# Reading the Interface Between a Minibinder and a Cupin Domain

The starting design was a helical minibinder of 86 residues, modelled against the largely β-stranded face of a cupin type-2 domain-containing protein from the Parcubacteria group.

Target: MYQRGFYRTMDKDQIFAEIKKEGFSPMYFSVPAGFEYPTHSHETRKLLVFLDGTMTVKVGDETFHCGPRDRILIPGNIHHSAIVGNNGCNFFWSEKI

Starting design: GKSKEEKLLEKLLTDKSNPKIRRKQMKIIQVFHEAEKKGENVKEAAIKELEKIPGERFKILRKLLEKMSEKKIEKEMNEIFRKELV

Co-folded model of the target and the binder:
Amino acid sequence: MYQRGFYRTMDKDQIFAEIKKEGFSPMYFSVPAGFEYPTHSHETRKLLVFLDGTMTVKVGDETFHCGPRDRILIPGNIHHSAIVGNNGCNFFWSEKI
Amino acid sequence: GKSKEEKLLEKLLTDKSNPKIRRKQMKIIQVFHEAEKKGENVKEAAIKELEKIPGERFKILRKLLEKMSEKKIEKEMNEIFRKELV
Repeated sequence: MYQRGFYRTMDKDQIFAEIKKEGFSPMYFSVPAGFEYPTHSHETRKLLVFLDGTMTVKVGDETFHCGPRDRILIPGNIHHSAIVGNNGCNFFWSEKI
Repeated sequence: GKSKEEKLLEKLLTDKSNPKIRRKQMKIIQVFHEAEKKGENVKEAAIKELEKIPGERFKILRKLLEKMSEKKIEKEMNEIFRKELV
């Protein structure tokens, strides 16, 4: 689910290509500081791969403090929430069923 | 509650029943978010991107946005963005 520093040796272009090799179709998002994603769930799995800044993601009862080069795969049909850190957050976003 | 227009906008952008449509839905959401961050007209930005996307669903969405006020679009799109991205 959460893997700290999964992409630690790669630049942005290498990370994008690696996500595609993993079978995802990434999109870039840059979200400002303090932005919140209220608790919800959905059928789709979400892959978030972090480039800059931070995001705190709660999945079920677990909390993950995500930062640059980290990876989180949020399973489908599980309640989760998130809040963007004080310096914003830039990431690649992907989803699959 | 939500108006009929707001409910239709939400349905058109969040209906996950067809994976081929889903990426196009998220592209519209992305374009909206970037325009809002830049202080640009979010209604115009979304409509301009929709003109590039073929298909009946996206024609209906474009016509819906043309009818809605900019303030209603901004409110509803922000709610969608907060639920769909993560």

The binder's helix 2 lay along target residues S25 to S30, with binder R22 reaching across to a salt bridge with target E95. Helix 5 rested on target F29 and F35. The binder's tail, ending in L85 and V86, sat among target F29, Y37, L48, F91 and W93.

Every structure and outcome here was computed rather than measured. Each candidate was made from, and compared with, the best design up to that point, called the parent. Edited positions always belong to the binder.

## Candidate 1

We modelled R to S at position 23 with L to Y at position 85, and the predicted verdict was a loss. Serine gave up arginine's hydrogen bonds to the target backbone at S25 and P26. Tyrosine still met target F29 and W93, but lost leucine's contacts with Y37 and F91 and its backbone hydrogen bond to W93. Either edit could have been responsible.

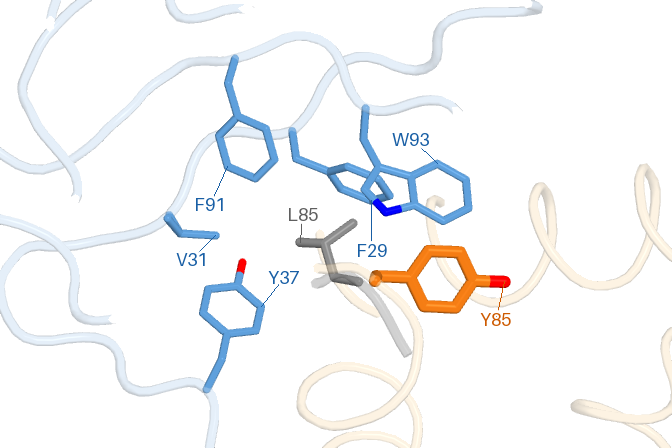
L to Y at position 85 near target F29, Y37, F91 and W93, with the old side chain gray, the new one orange and the target's residues blue. Throughout, dashed lines are the polar contacts of just the one model drawn; the text counts only contacts that most of the models share.

## Candidate 2

With H to L at position 33, predicted binding came out about equal to the parent's. Histidine had hydrogen-bonded to the backbone of target S30, whereas leucine lay against target F29. A polar contact was apparently traded for a hydrophobic one of similar worth.

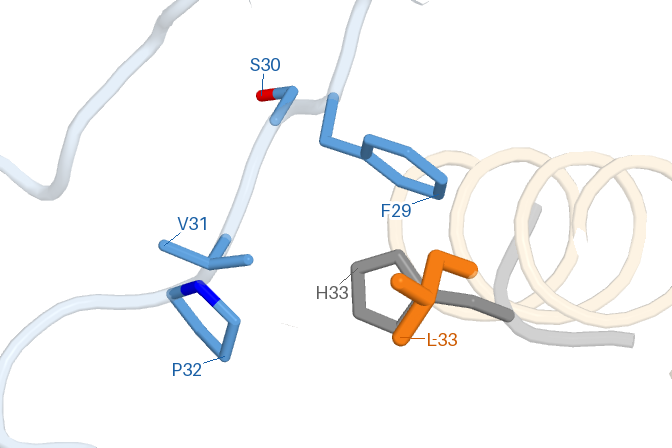
H to L at position 33, beside target F29 and S30.

## Candidate 3

For predicted binding, R to F at position 22 with V to H at position 86 was severely detrimental. No reliable placement on the target emerged. Phenylalanine could not replace the salt bridge to target E95, and histidine put a larger, polar ring where valine had met target Y37 and L48. Both are plausible causes.

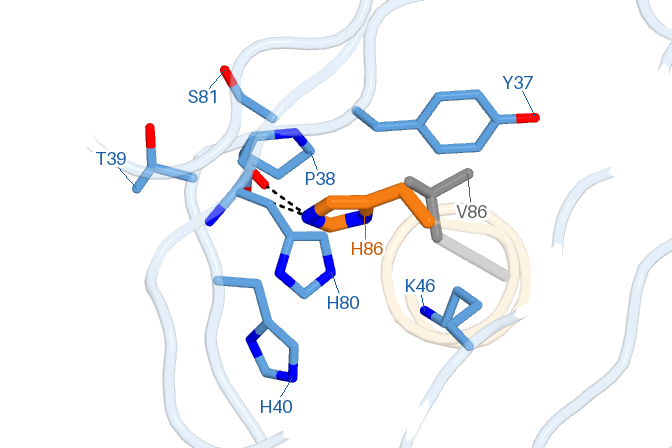
V to H at position 86, near target Y37, H40 and H80.

## Candidate 4

Our calculations indicated that E to T at position 34 with L to K at position 85 strongly disfavored complex formation. The binder's placement became uncertain. Glutamate had only grazed target S30, so suspicion falls on lysine, whose charge would be costly to bury among the target's aromatic rings.

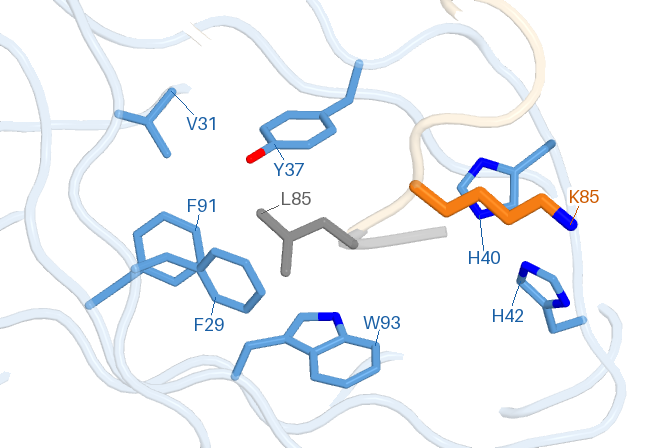
L to K at position 85, near target F29, Y37, F91 and W93.

## Candidate 5

Given R to Q at position 23, the binder was expected to bind no differently. Glutamine kept the hydrogen bond to the backbone of target S25 and the contact with target M27, dropping the bond to P26. A positive charge therefore seemed unnecessary here.

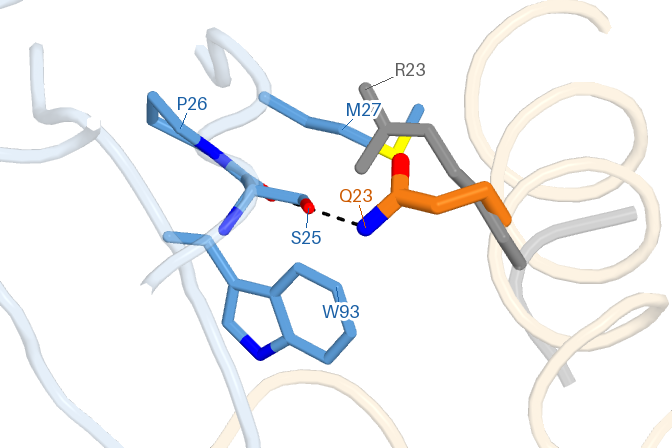
R to Q at position 23, beside target S25, P26 and M27.

## Candidate 6

Note that R to V at position 22 with L to Q at position 85 greatly weakened predicted affinity. The calculation settled on no trustworthy complex. Valine could not pair with target E95, and glutamine offered a polar amide to the aromatic pocket leucine had filled. Their effects could not be separated.

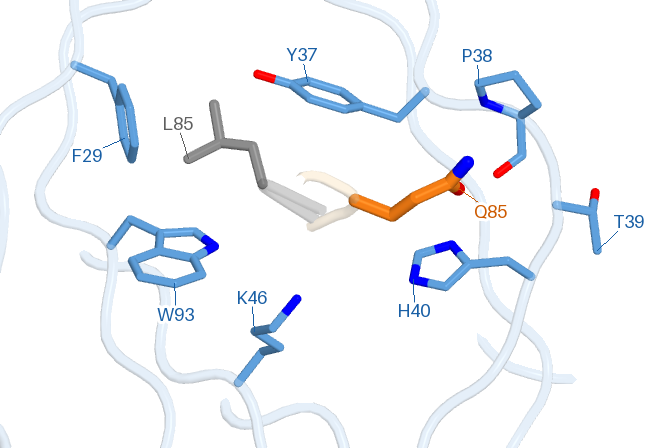
L to Q at position 85, near target F29, Y37 and W93.

## Candidate 7

For R to K at position 82 with E to L at position 84, the computed verdict was a loss. Lysine stayed against target F35 but lost the hydrogen bond to the backbone of target E36. Position 84 kept its backbone bond to target K46 and added one to W93, while binder R22 stopped packing against target E95. The extra hydrogen bond evidently did not compensate.

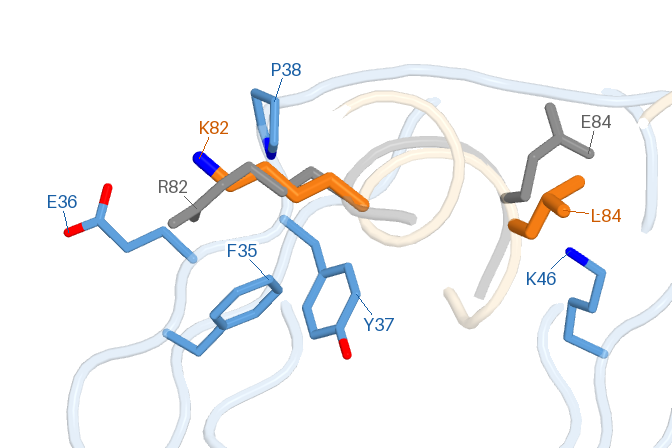
R to K at position 82 and E to L at position 84, near target F35, E36 and K46.

## Candidate 8

With P to E at position 19 and R to K at position 82, modelled binding roughly matched the parent's. Neither residue at 19 held a contact with the target. Lysine again kept target F35 and lost the bond to E36, suggesting that this bond was dispensable and that the edit at 84 was the likelier problem in candidate 7.

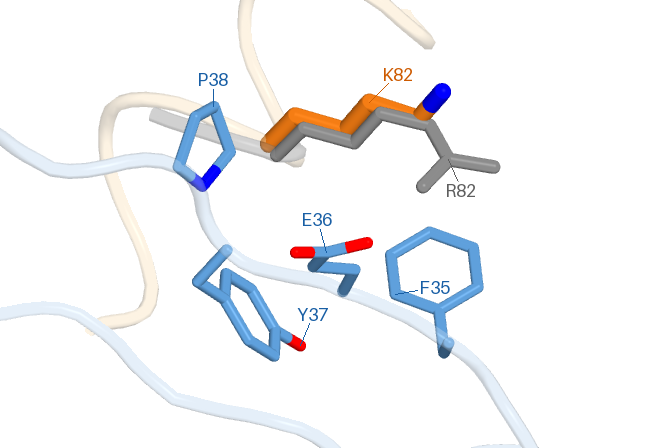
R to K at position 82, beside target F35 and E36.

## Candidate 9

As far as predicted binding went, H to N at position 33 was beneficial. Asparagine kept the hydrogen bond to the backbone of target S30 and also lay against target F29. Histidine and leucine had each managed only one of these, so the small amide probably gained by doing both. Binder M26 also reached target F29, and binder F81 reached V31. This candidate became the parent.

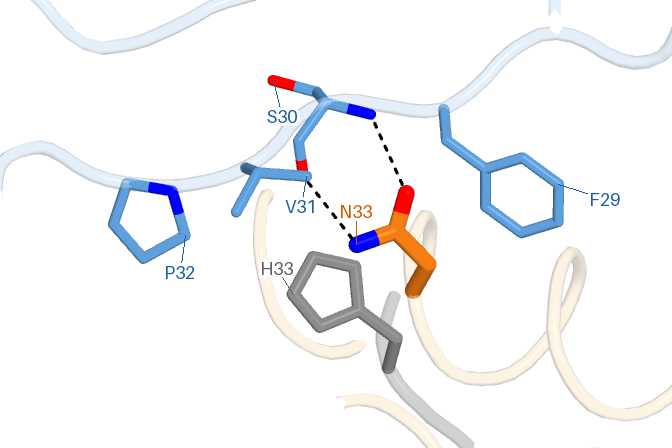
H to N at position 33, beside target F29 and S30.

## Candidate 10

The calculations indicated that N to Q at position 33 with E to K at position 44 disfavored the complex. Glutamine retained the bond to target S30, but both it and binder M26 lost contact with target F29. Position 44 stayed off the interface, so the longer amide was the likelier cause.

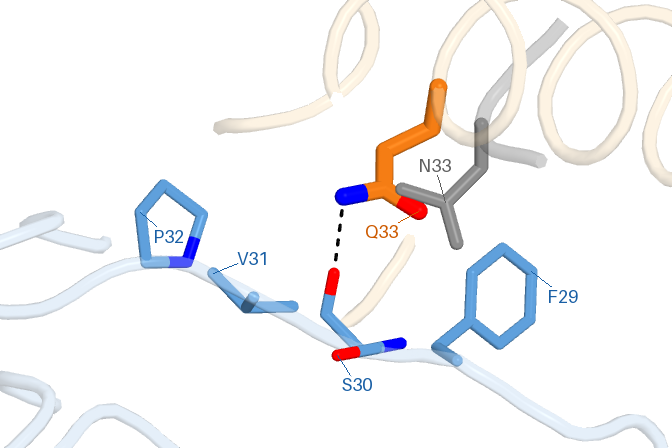
N to Q at position 33, beside target F29 and S30.

## Candidate 11

Given L to F at position 85, the binder was predicted to bind far worse. This edit alone left it without a dependable position on the target. Hydrophobicity was evidently not enough, and the pocket formed by target F29, Y37, F91 and W93 may suit leucine's branched shape better than a flat ring.

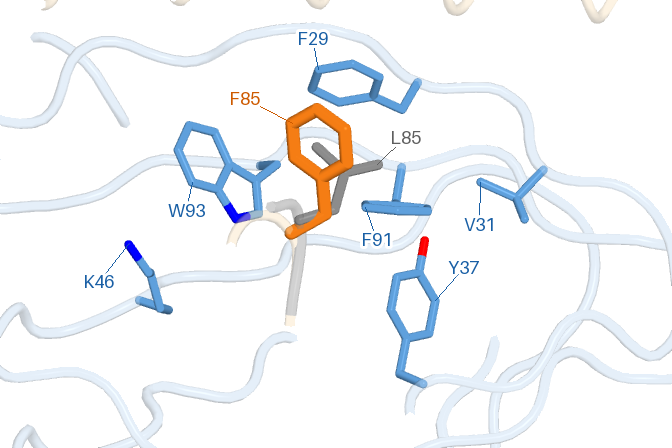
L to F at position 85, near target F29, Y37, F91 and W93.

## Candidate 12

Note that R to P at position 57 with I to E at position 60 improved predicted affinity. Neither position made a lasting target contact before or after, so contacts do not explain the result. Proline may have stiffened its loop, or glutamate may have suited the start of helix 4. Both edits were carried forward.

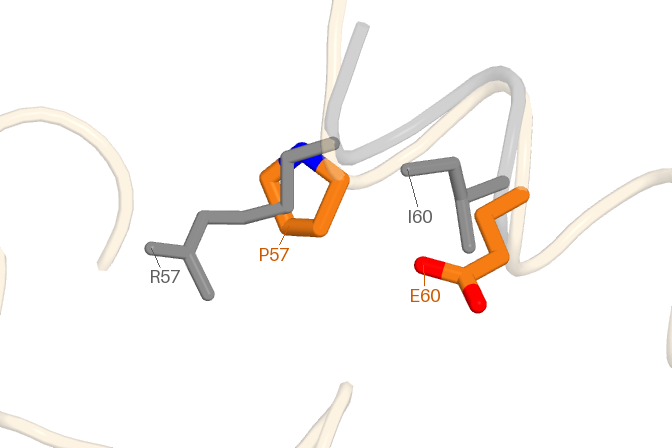
R to P at position 57 and I to E at position 60, with no target residue close enough to be drawn.

## Candidate 13

We modelled A to M at position 46 with K to Q at position 72, and the predicted verdict was a gain. These positions, in helices 3 and 5, remained clear of the target. Any benefit was presumably indirect, perhaps through the binder's own fold. Both edits joined the parent.

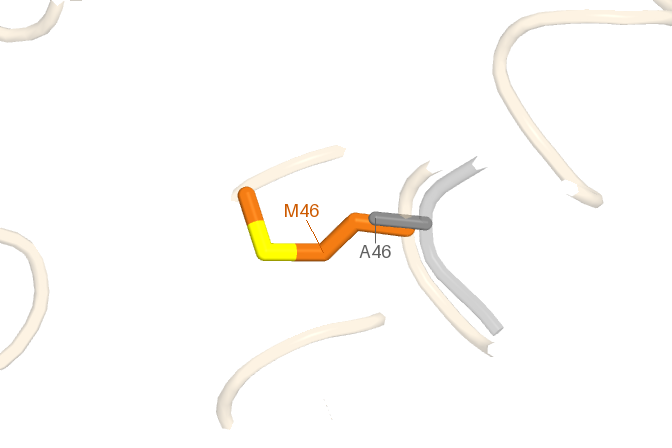
A to M at position 46, with no target residue near enough to be shown.

## Candidate 14

With R to L at position 23 and M to V at position 26, predicted binding came out weaker than the parent's. Leucine touched target S25 and M27 but could not make the side-chain hydrogen bond that arginine and glutamine had. Valine kept methionine's partners, target M27, F29 and W93, though perhaps less snugly. Binder L85 also lost target F91, and neither edit could be singled out.

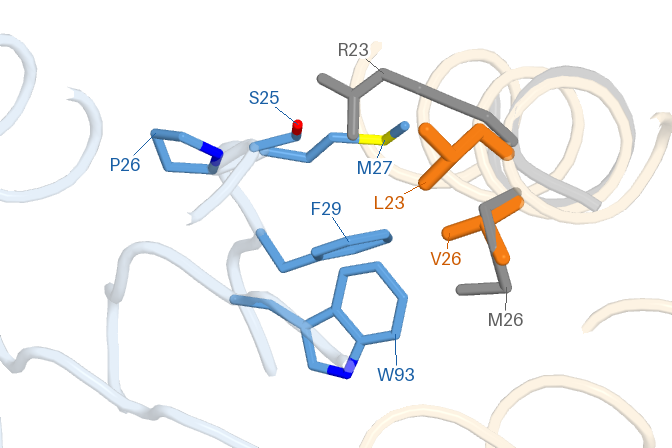
M to V at position 26 and R to L at position 23, near target S25, M27, F29 and W93.

## Candidate 15

For computed binding, K to H at position 27 with L to I at position 85 was detrimental. Histidine only brushed target M27, where lysine had rested against it. Isoleucine kept target F29, F91 and W93 but missed Y37. Although its neighbors gained contacts, even this isomer of leucine may have fitted the pocket less well.

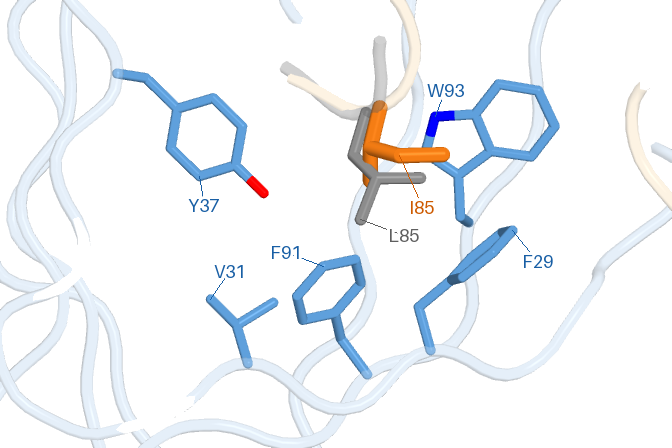
L to I at position 85, near target F29, Y37, F91 and W93.

## Candidate 16

Our calculations indicated that N to K at position 78 with K to E at position 83 was neutral toward complex formation. Position 78 lost a faint contact with target F35, and position 83 still just skimmed target H40. Such peripheral sites apparently tolerated changes in charge.

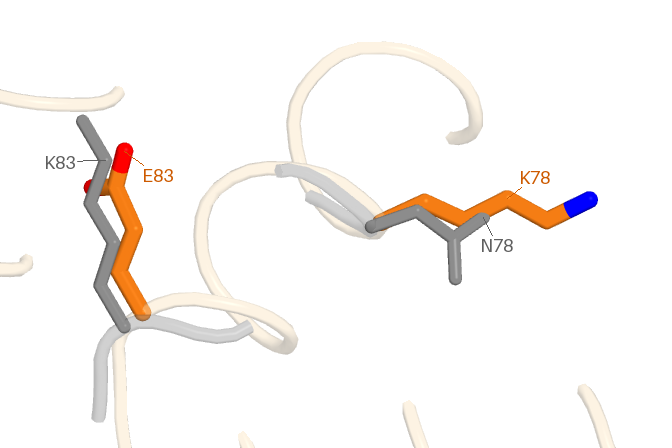
K to E at position 83 and N to K at position 78, with no target residue close enough to be drawn.

## Candidate 17

Given N to L at position 78 and F to L at position 81, the binder was expected to bind better. Position 78 still only grazed target F35. Leucine at 81 kept target F29 and F35, let go of V31, and gained a hydrogen bond from its backbone to target Y37. The smaller side chain may have let helix 5 settle closer, though neither edit was tested alone. Both were kept.

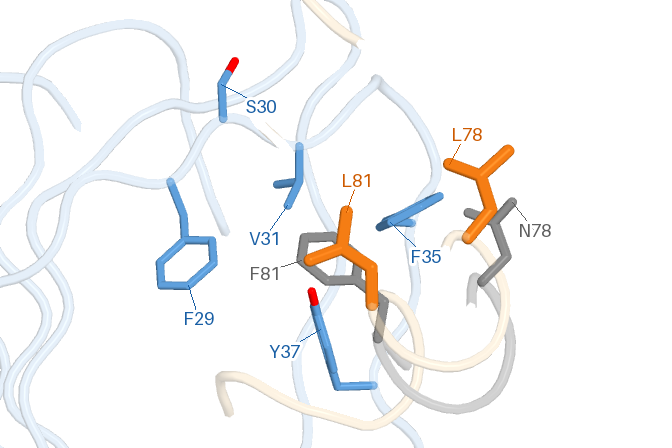
F to L at position 81 and N to L at position 78, near target F29, V31, F35 and Y37.

## Candidate 18

Note that R to Y at position 22 with K to R at position 37 weakened predicted affinity. Tyrosine lay against target W93 and hydrogen-bonded to E95, while the new arginine added a hydrogen bond to target S30. These gains may not have repaid the lost salt bridge, particularly as binder M26 left target F29 and binder L85 left target Y37.

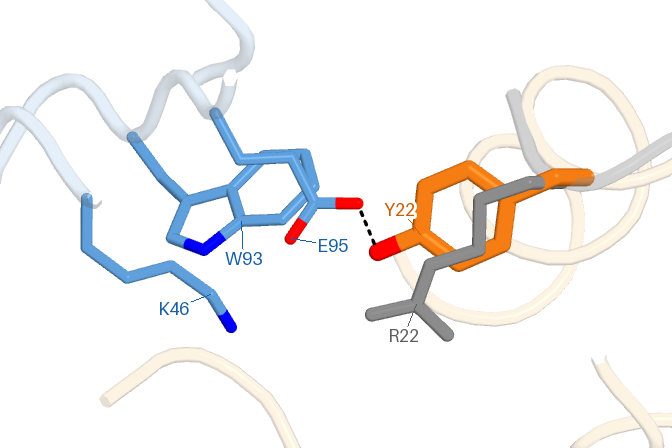
R to Y at position 22, near target K46, W93 and E95.

## Candidate 19

For R to M at position 22 with N to F at position 33, the predicted verdict was a large loss. The binder shifted on the target. Methionine met target H42 and W93 instead of E95, and phenylalanine met target V31, P32 and F35 instead of F29 and S30. Binder L81 lost its bond to target Y37. Removing two polar anchors probably let the binder slide.

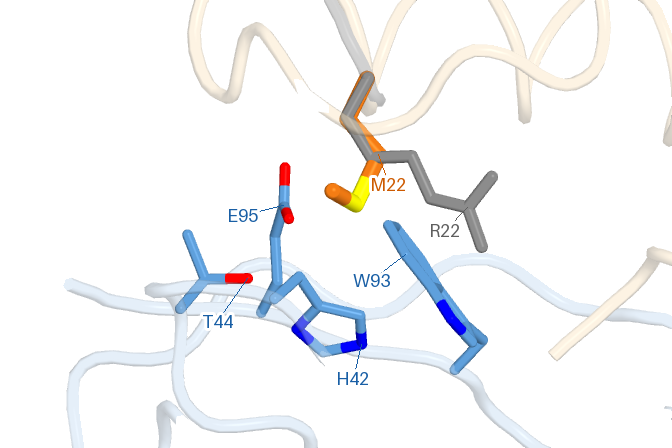
R to M at position 22, with the old binder laid onto the new pose, near target H42, W93 and E95.

## The Resulting Design

The best design was candidate 17, predicted to bind far better than the start, with a confidently modelled interface. It carried N33, M46, P57, E60, Q72, L78 and L81.

Final design: GKSKEEKLLEKLLTDKSNPKIRRKQMKIIQVFNEAEKKGENVKEAMIKELEKIPGEPFKELRKLLEKMSEKQIEKEMLEILRKELV

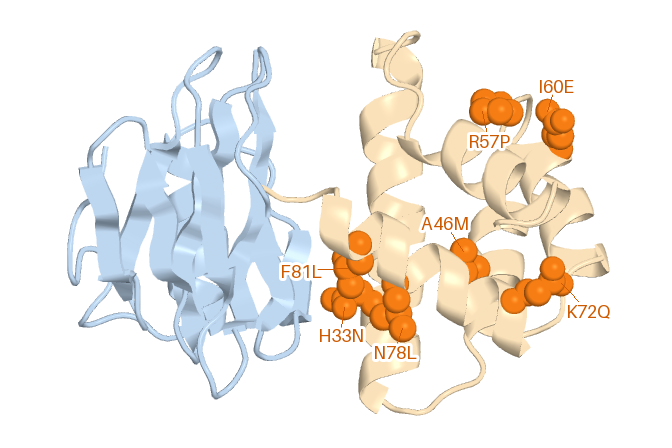
The whole final complex, with the target pale blue, the binder pale orange and the side chains that differ from the start as orange spheres.

## What This Target Wants

The predictions favored a hydrophobic center held in place by polar contacts. Leucine at binder position 85 filled the pocket of target F29, Y37, F91 and W93. Every candidate that replaced it fared worse, although only phenylalanine was tested alone. Around it, the favored design had methionine at 26, leucine at 81 and valine at 86.

Along helix 2, the predictions favored arginine at 22 to pair with target E95, a hydrogen-bond donor such as arginine or glutamine at 23, and asparagine at 33 to engage both target F29 and S30. Binder Q30, never edited, also lay on target M27 and F29 and bonded to the backbone of Y28. Positions 78, 82 and 83 appeared tolerant, and edits away from the interface sometimes helped.

The calculations argued against aromatic, polar or charged side chains at 85. Less firmly, because those edits came in pairs, they argued against losing the charge at 22, losing the hydrogen bond at 23, or placing a bulky ring at 33 or 86.